The starting design was a 126-residue nanobody modelled against RtxC, a protein-lysine myristoyltransferase from Kingella kingae.

Starting nanobody: QVQLVESGGGLVQPGGSLRLSCVASGFTFGTDVNDVMGWFRQAPGKEREGLSRIWLGFENVTSYSDSVKGRFTISRDNAKNTVYLQMNSLKPEDTAVYYCARRGSNLSRPPTWSYWGQGTQVTVSS

Target: MDKFSELGSIAWLWTNSELHQNWPLSLFSTNVIPAIETQQYVLLVRDGMPIAYCSWARLNLETEVKYINDVTSLKLEDWQSGDRYWFIDWIAPFGDSYLLTKHMRKLFSDGLFRAIRVDAGSPNGKISEFYGRNVDAKLAMQSFEQYQKELMNALSQQDNFIISTSK

Structure prediction before any mutation:
Amino acid sequence: MDKFSELGSIAWLWTNSELHQNWPLSLFSTNVIPAIETQQYVLLVRDGMPIAYCSWARLNLETEVKYINDVTSLKLEDWQSGDRYWFIDWIAPFGDSYLLTKHMRKLFSDGLFRAIRVDAGSPNGKISEFYGRNVDAKLAMQSFEQYQKELMNALSQQDNFIISTSK
Amino acid sequence: QVQLVESGGGLVQPGGSLRLSCVASGFTFGTDVNDVMGWFRQAPGKEREGLSRIWLGFENVTSYSDSVKGRFTISRDNAKNTVYLQMNSLKPEDTAVYYCARRGSNLSRPPTWSYWGQGTQVTVSS
Repeated sequence: MDKFSELGSIAWLWTNSELHQNWPLSLFSTNVIPAIETQQYVLLVRDGMPIAYCSWARLNLETEVKYINDVTSLKLEDWQSGDRYWFIDWIAPFGDSYLLTKHMRKLFSDGLFRAIRVDAGSPNGKISEFYGRNVDAKLAMQSFEQYQKELMNALSQQDNFIISTSK
Repeated sequence: QVQLVESGGGLVQPGGSLRLSCVASGFTFGTDVNDVMGWFRQAPGKEREGLSRIWLGFENVTSYSDSVKGRFTISRDNAKNTVYLQMNSLKPEDTAVYYCARRGSNLSRPPTWSYWGQGTQVTVSS
């Protein structure tokens, strides 16, 4: 597979995304190259045109803490650090998000995913939770509650900070 | 525009208590999981030291440096857009200018401690 063609297709989707279109080019490289290298992405195409893209990382707890503190912090090695799945990108700028959702729920039919998601027009970033089509909803919620508790505890256990900052 | 204003500093005897307040404006508390506020201090001739942090998007997620753990408590009141530092069992070595700071939420670049208050003096002496 020609990865430059894949990059071009994903860049097309980024430029048409209200959220992504004003992000620095360096962030495109940081977020997309690892997805291609780990093959942890889906690109949907209709009639030769890219219509949707998502990528995910598999994190351990330590890396989740890093990601929560700085969403730009993940390096290639972090993308396969553990078994806790996070969507990194989700782009469907032409109204095809439902197709991407249907595809992912089938592909990871037993999977649990989280994402840091910001609504258009809102400054708020929240953790959103998703699960595959075979997952019992009650068990999914129990698992997400456990993940949340572990993450909150790990954030609270961070110690020794001396921060020198300037503008 | 984000602004932070500290208050509550002063002179106190060793073993005493003070409560610092940091009133924030220009943003809303409690909704962004990667937005953090913190307390720092700087004594004469020393580096600025981080004391405590609070993650605004989580219920009850805080952390402390070893030097103040167990004596200082960070908390917040979302309705007043205010963060507090309760300082108990104060020691002469706690004498410093205390600063409130914000590490902003950012999806597109590494966050930094970009917003600082003017500071409030705390003096612990007999």

Numbering here is sequential along each chain, with no antibody scheme. In the nanobody's CDR1, D32 and V33 lay against the target's G125. In CDR2, F58 sat among the target's hydrophobic I68, I127, L151, M152 and L155. CDR3 reached the target's W23, N69, D70 and V71, while framework residue F40 rested on target residues F161 and I163.

Each candidate was made from the best design so far. All structures and binding effects came from computation, and none was measured.

## Candidate 1: N34L and S105N

With N34L in CDR1 and S105N in CDR3, the nanobody was expected to be a stronger binder, and both substitutions were kept. N34 had only grazed the target's I68 and V71, whereas leucine settled against V71 and I116. Position 105 made no steady contact either way. A hydrophobic side chain meeting a hydrophobic patch was the likelier explanation, though the two substitutions were not separated.

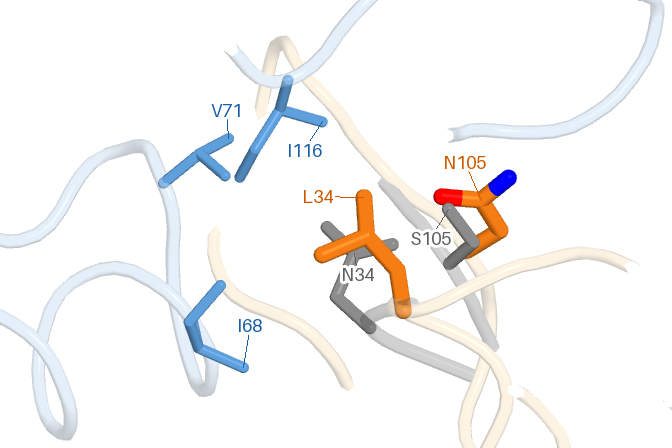
N34L and S105N, with old side chains in gray, new ones in orange, and target residues I68, V71 and I116 in blue. Here and below, any dashes link polar atoms that lie close in one sampled model; a bond that most other predictions lack is treated as absent in the text.

## Candidate 2: T112V and W113E

The CDR3 pair T112V and W113E was computed to be about neutral and was not kept. Valine met the target's P123, and glutamate formed a salt bridge with its K167, replacing contacts with its S164. Meanwhile, the binder's L34 left the target's V71 and I116, so gains and losses may have cancelled.

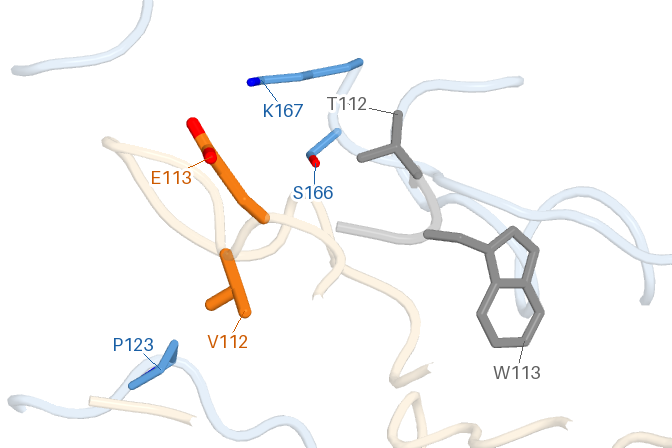
T112V and W113E with target residues P123, S166 and K167, the old binder laid onto the new pose.

## Candidate 3: D32L and N106Y

Combining D32L in CDR1 with N106Y in CDR3 was computed to be highly unfavorable, and both were dropped. Tyrosine reached the target's W23, V71, V118 and P123, where asparagine had made no lasting contact. Leucine, however, could not keep aspartate's hydrogen bond to the backbone of target G125, and the binder's F58 lost the target's I127 and L151. The added surface apparently did not make up for what was disturbed.

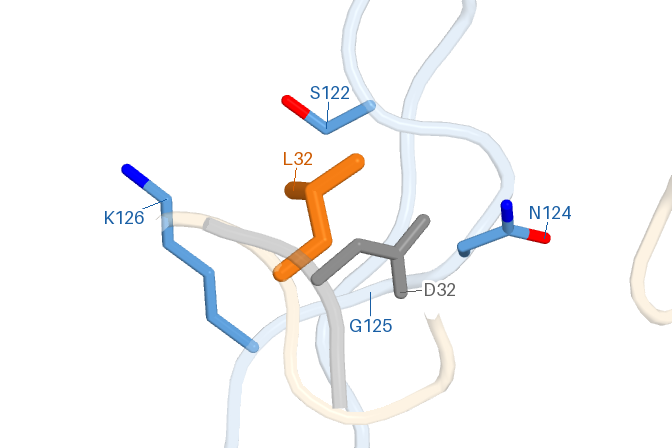
D32L with target residues S122, N124, G125 and K126.

## Candidate 4: T31D

T31D, in CDR1, was expected to give a slightly stronger binder and was carried forward. Threonine had hydrogen-bonded to the target's N124, while aspartate leaned against its K126. A negative charge near that lysine may have helped, although no salt bridge appeared.

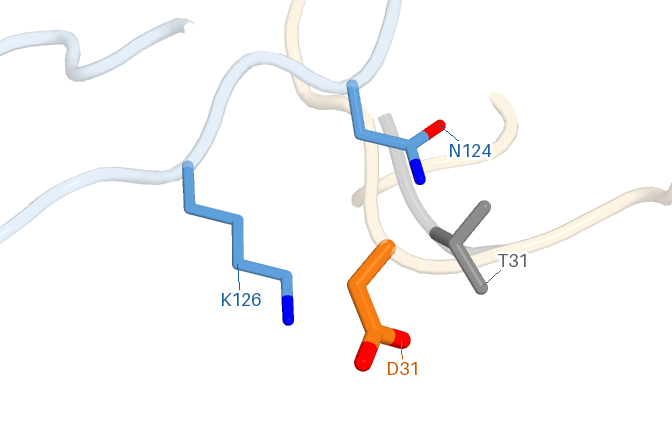
T31D with target residues N124 and K126.

## Candidate 5: V61G and T62Q

The candidate carrying V61G and T62Q in CDR2 was expected to be a much weaker binder and was set aside. Valine had covered M152 and L155 on a target helix, and glycine had no side chain to do so. Position 62 only brushed the target's S156, before and after. Lost hydrophobic contact and a looser backbone were plausible causes, but V61G was never tried alone.

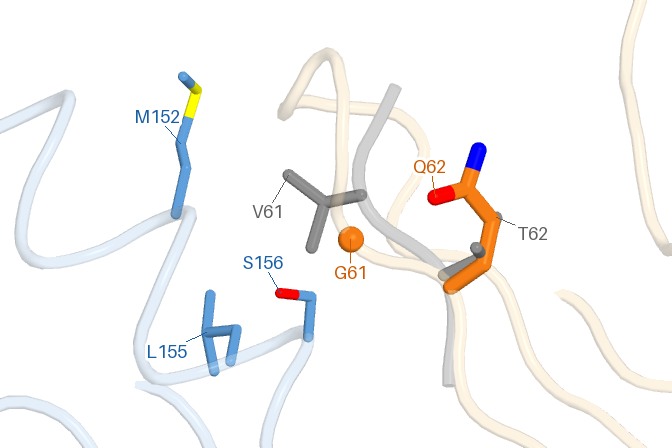
V61G and T62Q with target residues M152, L155 and S156.

## Candidate 6: W55Y

In CDR2, W55Y was computed to be slightly favorable and joined the best design so far. Tryptophan had rested against the target's L155 and Q158. Tyrosine kept the L155 contact and hydrogen-bonded to the target's N69 and Q158. A smaller ring with a hydroxyl seemed to suit this partly hydrophobic, partly polar site.

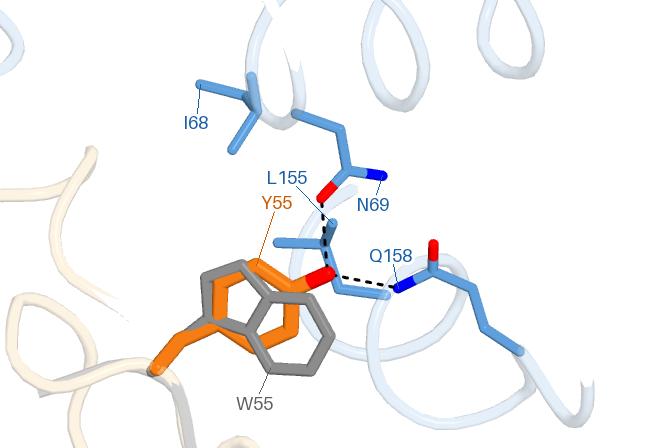
W55Y with target residues I68, N69, L155 and Q158.

## Candidate 7: D32L

On its own, D32L was expected to make a weaker binder and was rejected. Aspartate had touched the target's N124 and bonded to the backbone of its G125, but leucine merely skimmed its P123. The binder's neighboring V33 also lost its backbone hydrogen bond to G125, suggesting that aspartate helped hold CDR1 in place.

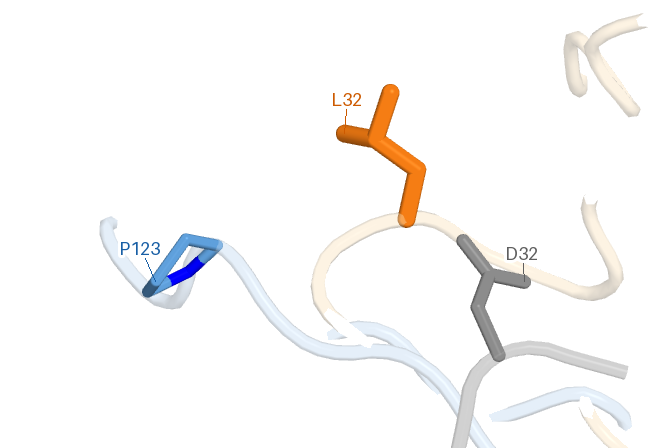
D32L with target residue P123, the old binder laid onto the new pose.

## Candidate 8: D32Y

D32Y, at the same position, was computed to be unfavorable, so aspartate stayed. Tyrosine spread over the target's N124, G125 and K126 without reproducing the hydrogen bond, and the binder's L34 came away from the target's V71 and I116. As with leucine, bulk seemed a poor replacement for a short, well-placed hydrogen-bond acceptor.

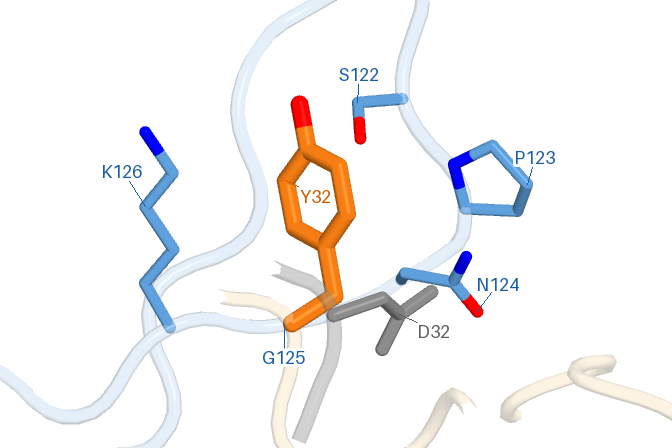
D32Y with target residues S122, P123, N124, G125 and K126.

## Candidate 9: S108P

The CDR3 substitution S108P was expected to yield a slightly stronger binder and was adopted. Serine had contacted the target's W23, and proline reached both W23 and the adjacent P24. Proline rings often sit well against aromatic side chains, and this one may also have steadied the loop.

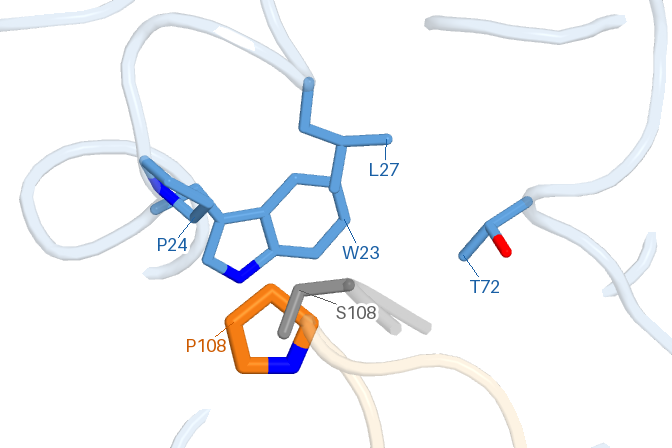
S108P with target residues W23, P24, L27 and T72.

## Candidate 10: E59F

E59F, in CDR2, left predicted binding essentially unchanged and was not retained. Phenylalanine lay against the target's M152, which glutamate had scarcely reached. That gain may have been offset as the binder's L34 lost the target's V71 and the binder's F58 lost the target's Q148.

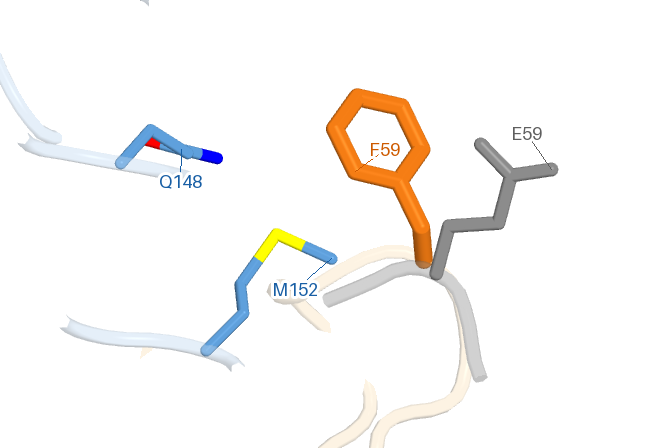
E59F with target residues Q148 and M152.

## Candidate 11: L34N and T112I

The CDR1 reversion L34N, together with T112I in CDR3, was computed to be unfavorable, and neither was kept. Asparagine made only glancing contacts where leucine had fitted against the target's V71, I116 and G125. Isoleucine, lacking a hydroxyl, gave up threonine's hydrogen bonds to the target backbone at S164, T165 and S166. Either loss could have mattered, although candidate 1 also pointed toward leucine at position 34.

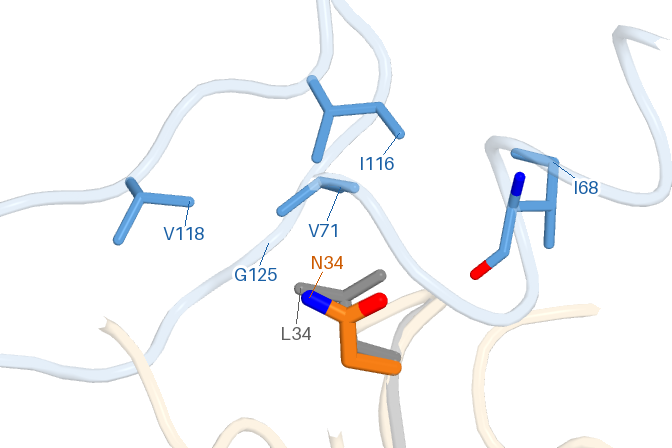
L34N with target residues I68, V71, I116, V118 and G125.

## Candidate 12: D32Y and V61L

With D32Y in CDR1 and V61L in CDR2, the design was expected to be a weaker binder and was discarded. Leucine preserved valine's contacts with the target's M152 and L155 and added its S156. Tyrosine again lacked the hydrogen bond to target G125. Since D32Y alone had been computed to be unfavorable, it could account for the result, leaving the effect of V61L unresolved.

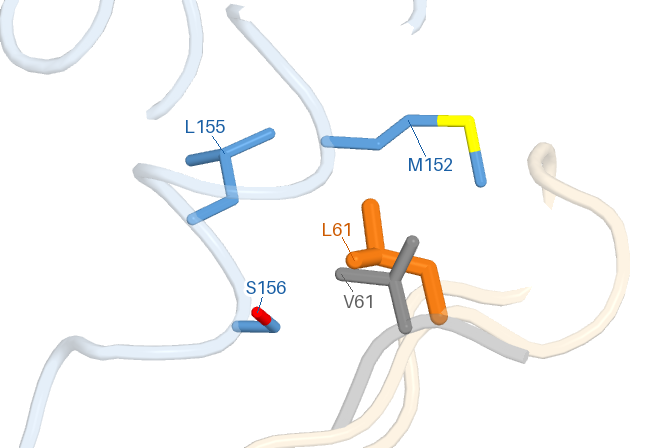
V61L with target residues M152, L155 and S156.

## Candidate 13: D31E and S114N

Pairing D31E in CDR1 with S114N in CDR3 made little computed difference, and the best design so far stood. The longer glutamate formed a salt bridge with the target's K126, which aspartate by then only grazed. Position 114 traded a faint contact with the target's S166 for one with its K167. The contacts did not explain the lack of gain, though salt bridges often add little when water competes for the charges.

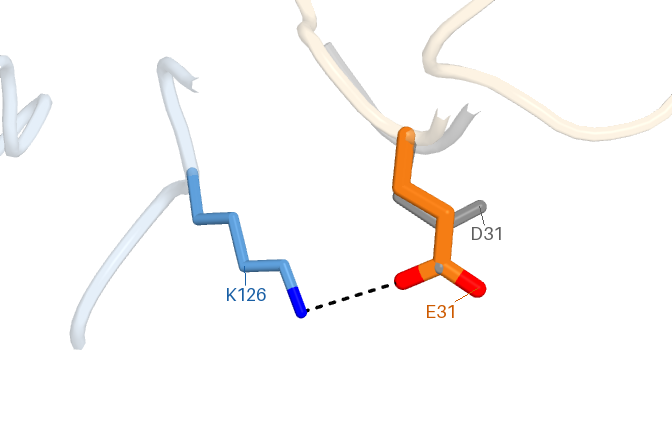
D31E with target residue K126.

## Candidate 14: T62L

T62L, in CDR2, was computed to be roughly neutral and was left out. Both side chains hardly reached the target's S156, so the position probably lay too far toward the rim for this change to matter.

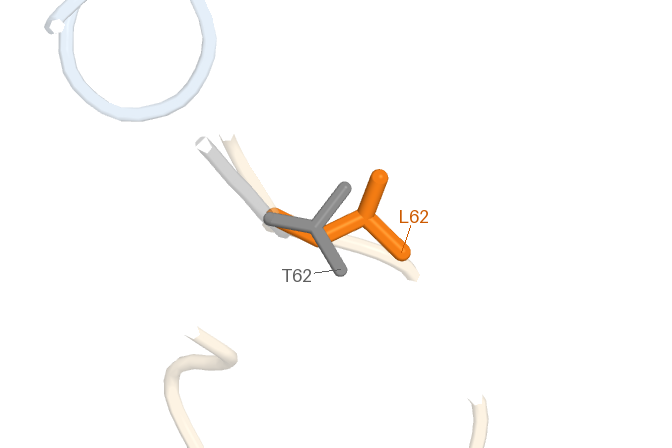
T62L, with no target residue close enough to be drawn.

## The resulting design

The best design overall was candidate 9, carrying T31D, N34L, W55Y, S105N and S108P. It was expected to be a much stronger binder than the start, and its interface was predicted with confidence.

Final nanobody: QVQLVESGGGLVQPGGSLRLSCVASGFTFGDDVLDVMGWFRQAPGKEREGLSRIYLGFENVTSYSDSVKGRFTISRDNAKNTVYLQMNSLKPEDTAVYYCARRGNNLPRPPTWSYWGQGTQVTVSS

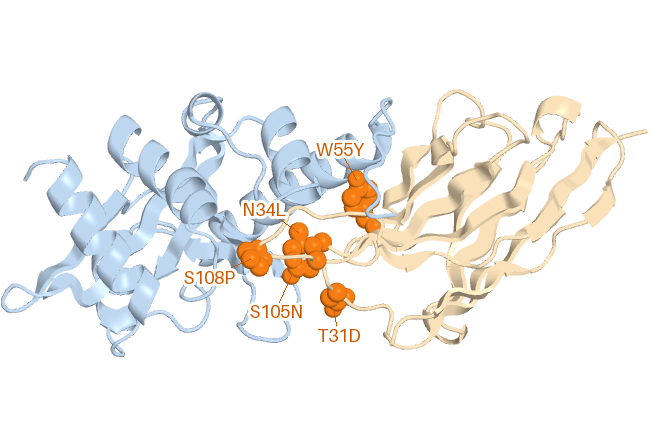
The whole final complex, with the target in pale blue, the binder in pale orange, and side chains that differ from the start as orange spheres.

In CDR1, the predictions favored aspartate at position 32, which, along with the backbone of the binder's V33, hydrogen-bonded to the target's G125. They leaned slightly toward aspartate over threonine at 31. They also pointed to a hydrophobic side chain at 34, against the target's V71 and I116, though only through paired substitutions.

In CDR2, they favored a ring with a hydroxyl at 55, between the target's N69 and Q158. The binder's hydrophobic F58 and V61 covered the target helix around M152 and L155. In CDR3, proline was preferred at 108, against the target's W23 and P24. The binder's F40, R53, R103 and L107 also carried the interface but, like F58, were never varied.

The predictions argued against bulky replacements for the binder's D32 and, less certainly, against stripping the side chain from its V61. Candidates that added salt bridges or hydrophobic bulk at the rim brought no clear gain. What the predictions favored was a close hydrophobic fit that left CDR1's hydrogen bonds to the target backbone intact.